The target is holo-[acyl-carrier-protein] synthase from Proteocatella, possibly a single domain of it.

Target sequence: MAVFGVGTDIIEIERISDILSRGDRFLDRVLTANEREYLRERGMKHESVASMWCAKEAVAKALGTGIRGFEMKDIEIIHDDLGKPAVLLHSGASETAERLGAGSILLSISHCRQYAVAMCVIEKREGAL

Starting nanobody, numbered sequentially along the chain: QVQLQESGGGLVQAGGSLRLSCAASGTNVRINYVGWYRQAPGKEREFVAAIYGRGTTNYADSVKGRFTISRDNAKNTVYLQMNSLKPEDTAVYYCAVLELNDWNLNRPAYWGQGTQVTVSS

Predicted structure:
């Protein structure tokens, strides 16, 4: 299968802790209501917030545009019953991915005590040039 | 291969209720997104409601508070409870699913055959 793009991101969980200590602006700008609920159900753990941030960054990098023409909340991270992450795109992010011919989006997320990391692979959409 | 079968449509008076069902088979147990869409005669198909992930729901503004989407994972079935029905809810209702790892809510890959809902005044 042809690859459209690859993206990775890594962040110190402490950086997320510091950002969250300054208020809710980060959460309001970055997370959808559904993502906030998912995190609240899990105690709003800083490693989980950092993981979600990394996931969104990895997707944005894989698209190759950065956050140009859309917001980070337009990239929504969802999880199935087994906890496997997947991606939905909304608004400007959806429009950008469609215009660029992005196909399937594959995502992996991991963390340790100090860091969160995410990797995203985007396949070319079938029939795209 | 995903196969979708809608049921539960029919004729109902305004203010009444109907419950639609969408039974899914094939690659169904790990479907990330199941949505309901509707198409009135001469109009474009429009989004109604979706359930995805661990049970997260979304609704079109026109149906919020009146329609409820739910899922029974044991039966691989998604339901749309439609209350306080109005004549403008008259349409063919389709369930649809995203292909695995697809991100585009506006272009689901697999569609059911549809079930007619008619709301008389």
């Amino acid at each position: 299968m042809a690859v459209f793009g690859v993206g990775t991101d890594i962040i110190e969980i402490e950086r997320i802790s510091d950002i969250l200590s300054r208020g809710d602006r980060f959460l309001d700008r970055v997370l959808t209501a559904n993502e906030r609920e998912y995190l609240r159900e899990r105690g709003m753990k800083h490693e989980s917030v950092a993981s979600m941030w990394c996931a969104k960054e990895a997707v944005a990098k894989a698209l190759g545009t950065g956050i140009r023409g859309f917001e980070m909340k337009d990239i929504e991270i969802i999880h199935d019953d087994l906890g496997k992450p997947a991606v939905l795109l909304h608004s400007g992010a959806s429009e950008t991915a469609e215009r660029l011919g992005a196909g399937s989006i594959l995502l992996s997320i991991s963390h340790c005590r100090q860091y969160a990391v995410a990797m995203c692979v985007i396949e070319k959409r079938e029939g795209a040039l | 291969q995903v196969q979708l079968q809608e049921s539960g449509g029919g004729l109902v008076q305004a203010g009444g209720s109907l419950r639609l069902s969408c039974a899914a088979s094939g690659t169904n147990v790990r479907i990330n997104y199941v949505g309901w869409y509707r198409q009135a005669p001469g109009k474009e198909r429009e989004f109604v409601a979706a359930i995805y992930g661990r049970g997260t729901t979304n609704y079109a503004d026109s149906v919020k508070g009146r329609f409820t989407i739910s899922r029974d994972n044991a039966k691989n079935t998604v339901y749309l409870q439609m209350n306080s029905l109005k004549p403008e809810d008259t349409a063919v209702y389709y369930c649809a699913v995203l292909e695995l790892n697809d991100w585009n809510l506006n272009r689901p890959a697999y569609w059911g055959q549809g079930t007619q809902v008619t709301v008389s005044s």

Every structure here, and every verdict on whether a mutation helps, harms or preserves binding, is computed rather than measured.

Problem: How would L98->Q, in the binder's CDR3, change engagement with the target?

Solution: It is predicted to weaken engagement, so the starting design remains the running best. L98 only grazes target L88, and the polar glutamine finds no steady partner. Binder L100 gains contact with target A86, but binder W103 loses target A102.

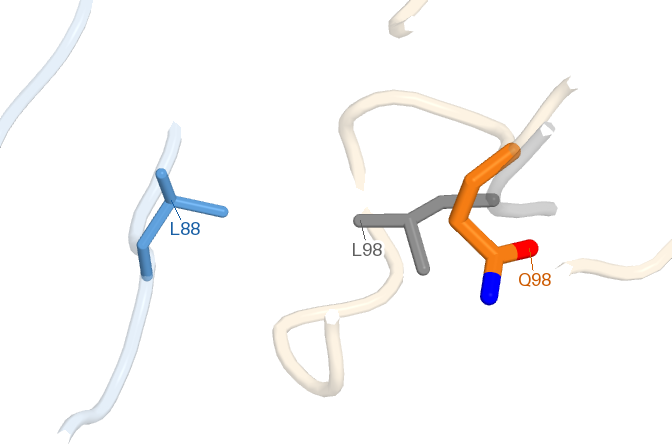
L98->Q near target L88, with the old side chain gray, the new one orange and the target blue. Here and below, any dashes link polar atoms that lie close in one sampled model; the text follows the consensus of the predictions, so the two can differ.

Problem: Is N58->F, L100->H and D102->Y together better, worse or a tie?

Solution: Worse in the prediction, so the trio is dropped. F58 rests against target N34, while H100 and Y102 only brush the surface. Binder Y52 gains target H79 but loses L88 and its hydrogen bond to N34. No single mutation can be blamed.

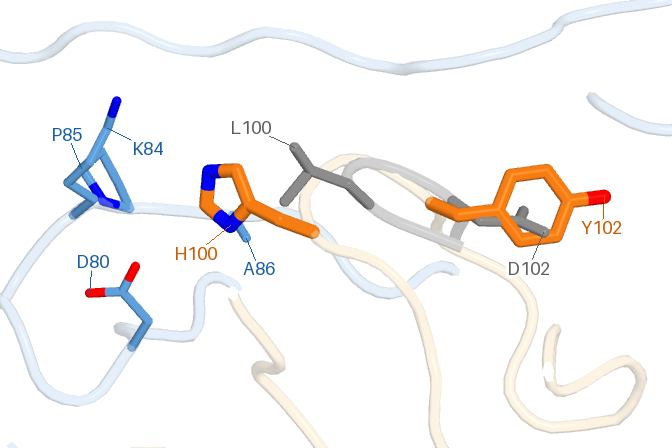
D102->Y and L100->H with target D80, K84, P85 and A86.

Problem: Is W103->L, in CDR3, an upgrade?

Solution: No, a large predicted downgrade, and it is discarded. W103 nestles among target L88, L89, S94, A97, E98, A102 and I105, and hydrogen-bonds to the backbones of L89 and G103. The leucine variant cannot be placed reliably, probably because its smaller side chain underfills this pocket.

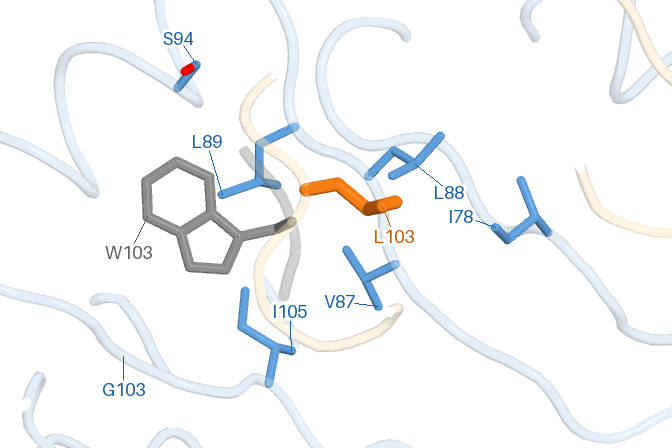
W103->L laid onto the earlier pose, with target L88, L89, S94, G103 and I105.

Problem: What would G55->H, in CDR2, do to engagement?

Solution: It is predicted to strengthen engagement and joins the running best. Glycine has no steady contact, and histidine only skims target E41, so the benefit may be indirect. Binder Y52 trades target N34 and L88 for H79 and D80, and binder T56 reaches target I78, although binder R30 loses its salt bridge to target D80.

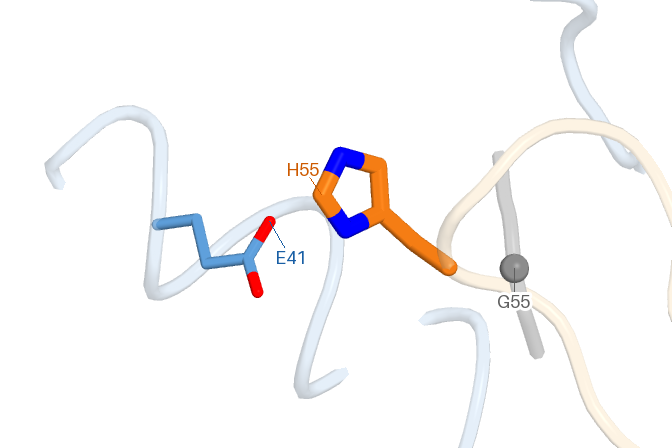
G55->H beside target E41.

Problem: Which tag fits W103->A: better, worse or tie?

Solution: Far worse, as modelled, so tryptophan stays. Alanine gives up the pocket contacts and merely grazes target V87, S104 and I105. The pose shifts, and binder N101 loses its backbone hydrogen bond to target I105 and its contact with L106. The large ring seems to anchor the loop.

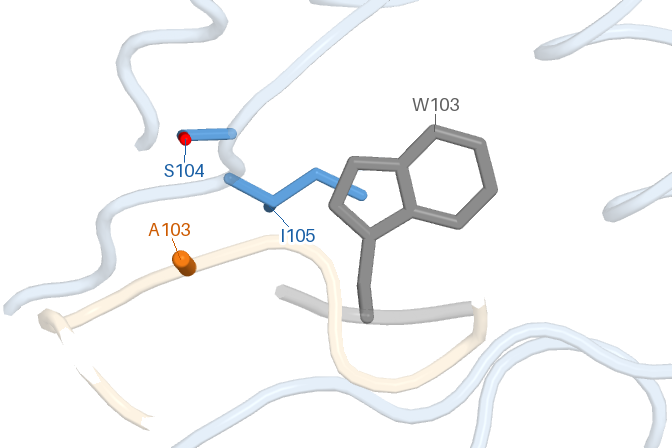
W103->A near target S104 and I105, with the old binder laid onto the new pose.

Problem: With H55 now in place, is W103->L an upgrade?

Solution: No, again a large predicted downgrade, and it is not kept. Leucine lies against target I78 and L88, without tryptophan's other pocket contacts or hydrogen bonds. New contacts, from binder Y33 to target I78 and binder D102 to target S104, do not compensate.

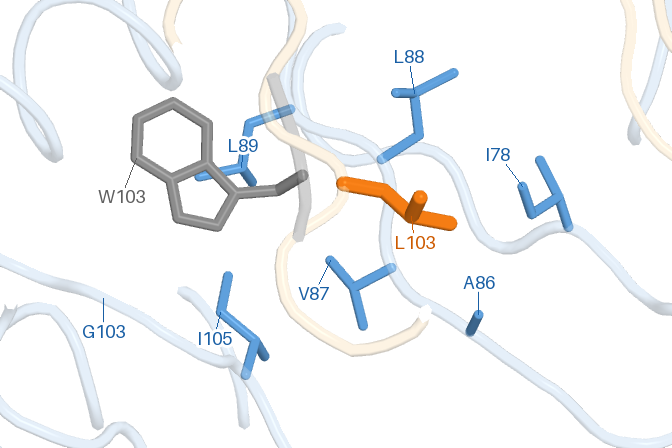
W103->L with target I78, L88, L89, G103 and I105.

Problem: How would W103->I change engagement?

Solution: It is predicted to weaken engagement greatly, and the running best stands. Where tryptophan fills the pocket, isoleucine yields no trustworthy binding pose. Hydrophobicity alone is apparently not enough.

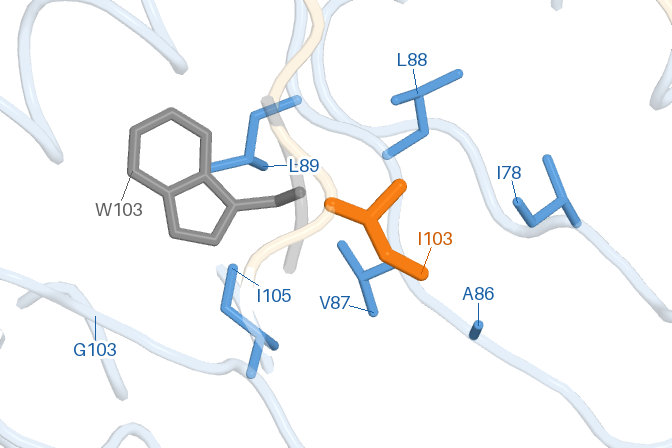
W103->I with target I78, L88, L89, G103 and I105.

Problem: Is N58->Y, in CDR2, better, worse or a tie?

Solution: A predicted tie, so N58 stays. Asparagine only skims the target, whereas tyrosine hydrogen-bonds to target E76 and leans on E76 and L88. Binder T56 loses target I78, which may cancel the gain.

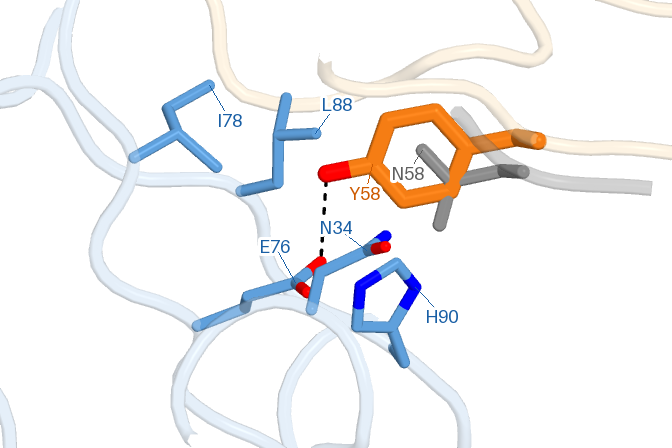
N58->Y with target N34, E76, I78, L88 and H90.

Problem: Is T57->Y, also in CDR2, an upgrade?

Solution: Yes, a predicted upgrade, and it is carried forward. Both residues hydrogen-bond to target N34 through their own backbone, so the benefit probably arises elsewhere. Binder H55 now rests on target Y38 and hydrogen-bonds to E41, and the binder's framework residue R71 forms a salt bridge with target D81.

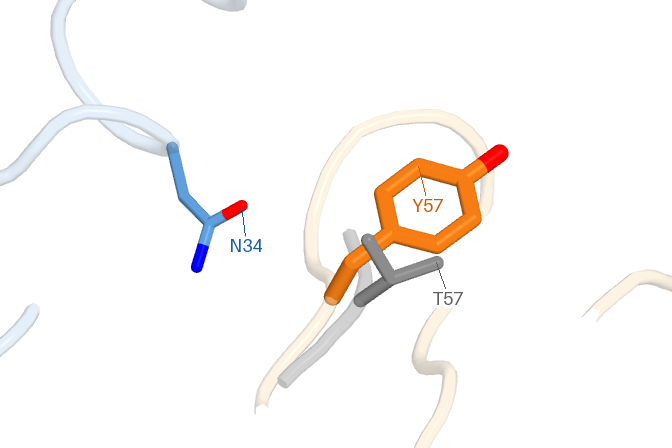
T57->Y beside target N34.

Problem: How would Y52->E, T56->S and R107->Y together change engagement?

Solution: They are predicted to weaken it greatly and are dropped. In the running best, Y52 covers target I78, H79 and D80, T56 meets N34 and I78, and R107 forms a salt bridge with target E98. The variant has no reliable pose. Placing glutamate near the acidic D80 could contribute, but the effects cannot be separated.

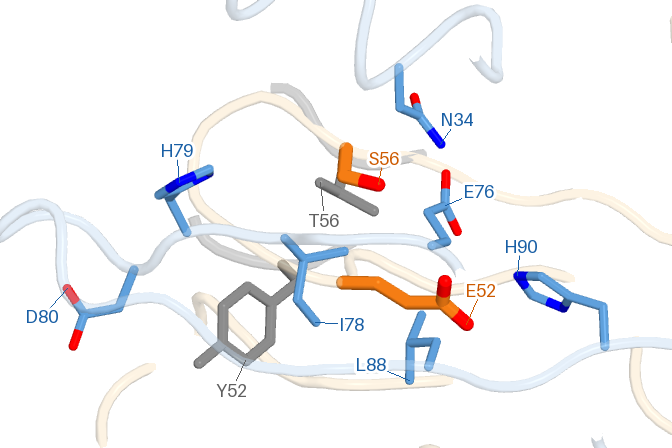
Y52->E and T56->S laid onto the earlier pose, with target N34, I78, H79 and D80.

Problem: Does L98->I earn better, worse or tie?

Solution: Worse, by prediction, so leucine stays. Its faint contact with target L88 disappears, and binder N32 loses target D80. These small changes explain little; since glutamine also fares worse, leucine may help shape the loop.

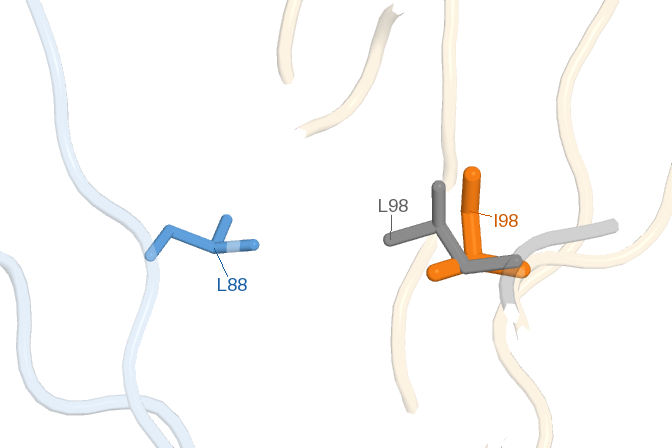
L98->I near target L88.

Problem: Is the combination H55->E, T56->K and R107->N an upgrade?

Solution: No, a large predicted downgrade, and none is kept. E55 loses histidine's contacts with target Y38 and E41, and N107 loses the salt bridge to target E98. K56 gains a salt bridge to E41 but gives up I78. Binder Y52 also leaves target H79 and D80. The losses plausibly outweigh the new charge pair.

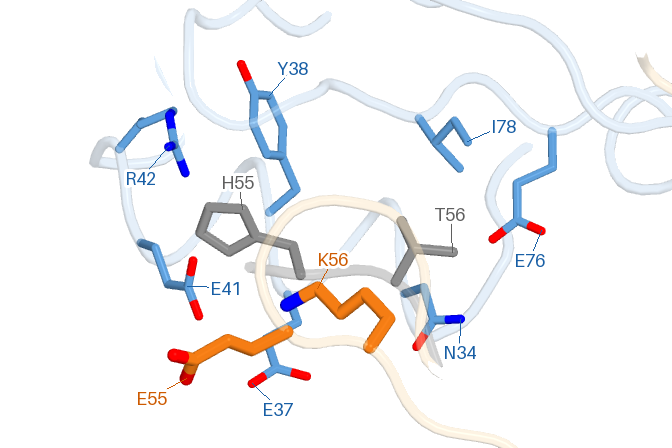
T56->K and H55->E with target N34, Y38, E41 and I78.

Problem: What would N104->K, in CDR3, do to engagement?

Solution: It is predicted to weaken engagement greatly, so asparagine stays. N104 lightly touches target S94 and E98, and lysine forms a salt bridge with E98. However, binder N101 loses target I105 and L106, and binder R71 loses target D81. The new pairing seems to come at the cost of the loop's seating.

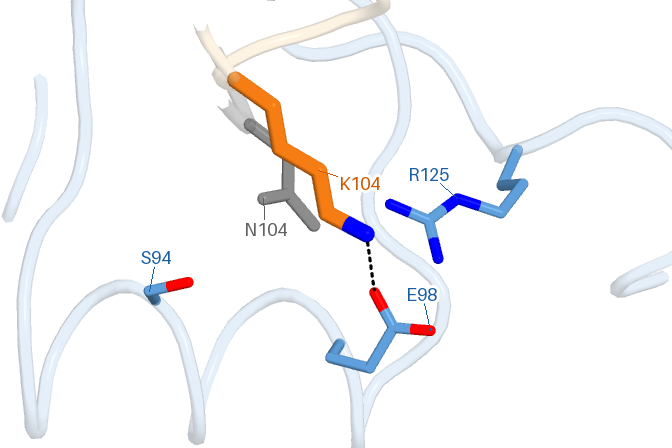
N104->K with target S94, E98 and R125.

Problem: Which tag suits N32->D, L100->F and L105->F together: better, worse or tie?

Solution: Far worse in the model, and the set is dropped. D32 keeps asparagine's contact with target D80 but puts like charges together. F100 reaches target K84, and F105 swaps target L88 for H90. Repulsion is a plausible cause, though it is not tested alone.

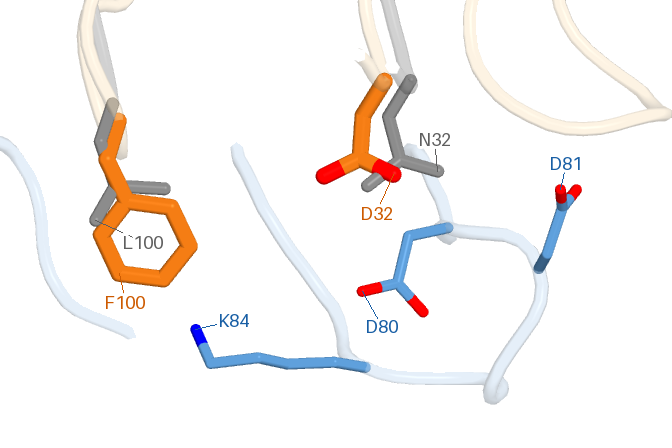
N32->D and L100->F with target D80, D81 and K84.

Problem: Is L105->Q, in CDR3, an upgrade?

Solution: No, more of a predicted sidegrade, so leucine stays. Its contact with target L88 fades to a graze, and binder R71 loses its salt bridge. New hydrogen bonds, from binder N58 to target N34 and binder W103 to the target's A102 backbone, may balance this.

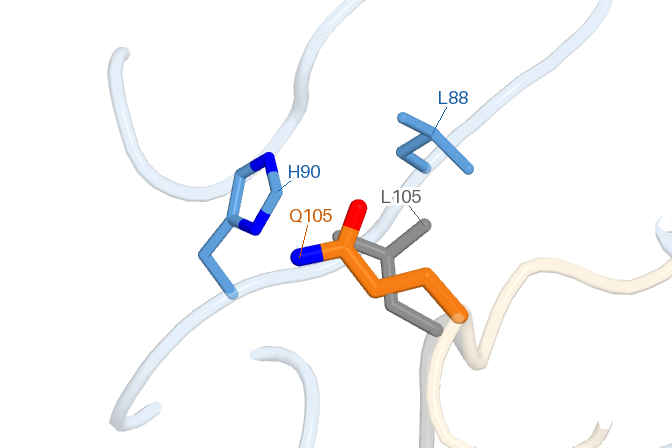
L105->Q with target L88 and H90.

Problem: How would N58->H, N101->G and W103->Y together change engagement?

Solution: They are predicted to strengthen it, and all join the running best. H58 turns a light touch into a hydrogen bond with target E76. G101 loses target L106 but keeps the backbone bond to I105. Y103 retains much of tryptophan's pocket and its backbone bond to target L89, and hydrogen-bonds to target R125 and the A102 backbone. An aromatic ring with a polar tip appears to fit, though no mutation can claim the gain alone.

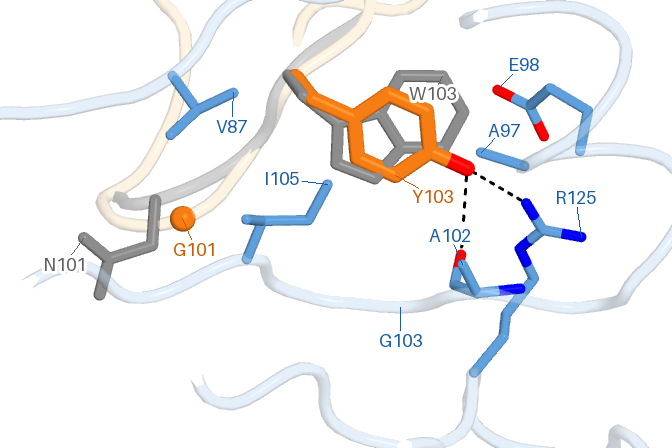
W103->Y and N101->G with target A97, E98, A102, I105 and R125.

Problem: Is G53->F, in CDR2, better, worse or a tie?

Solution: Far worse, as predicted, so glycine stays. It skims target H79, D80 and D81, whereas phenylalanine presses against D80 and D81. Binder Y52 loses target D80, binder R54 loses its hydrogen bond to the target's D81 backbone, and binder H55 loses target Y38. The bulk probably displaces its neighbors.

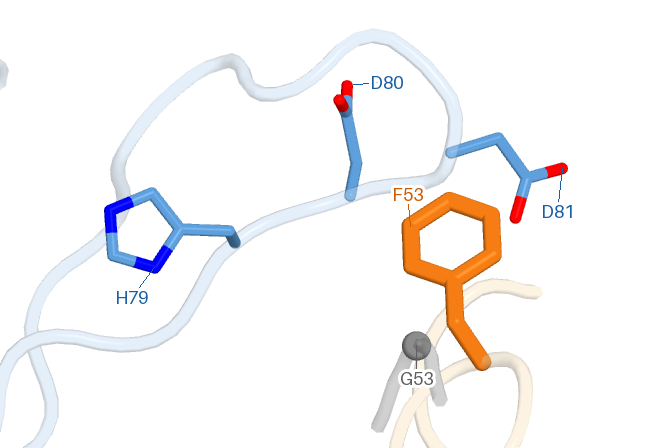
G53->F with target H79, D80 and D81.

The best design overall carries G55->H, T57->Y, N58->H, N101->G and W103->Y. It is predicted to be far better than the start, with a confidently modelled interface.

Final sequence: QVQLQESGGGLVQAGGSLRLSCAASGTNVRINYVGWYRQAPGKEREFVAAIYGRHTYHYADSVKGRFTISRDNAKNTVYLQMNSLKPEDTAVYYCAVLELGDYNLNRPAYWGQGTQVTVSS

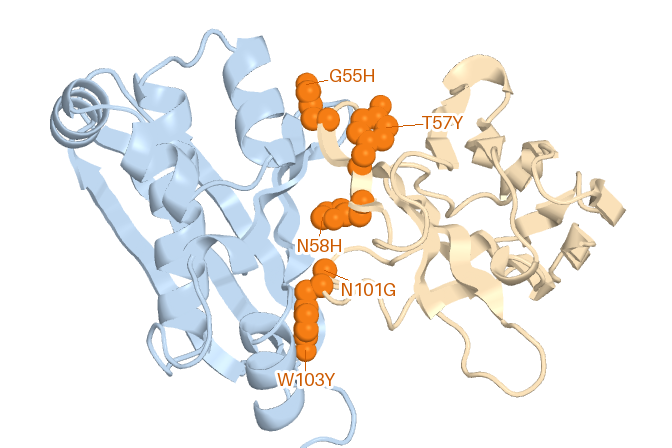
The final complex, with the target pale blue, the binder pale orange and the changed side chains as orange spheres.

The predictions favor a large aromatic residue at binder position 103, filling the pocket formed by target L89, A97, E98, A102 and I105, with backbone hydrogen bonds from binder 101 and 103 to target I105 and L89. Alanine, leucine and isoleucine at 103 all fare badly. Nearby, binder N104 and R107 engage target E98, while 105 accepts leucine or glutamine.

In CDR2, the favored design lays Y52 over target I78, H79 and D80, keeps 53 small, sets H55 against target Y38 and E41, and has tyrosine at 57. Binder H58, R71 and N73 offer polar partners to target E76 and D81. The predictions argue against bulk at 53, lysine at 104, replacing L98 and, less certainly, acidic residues facing target D80 or E41. A new contact seems to pay only when the existing anchors stay seated.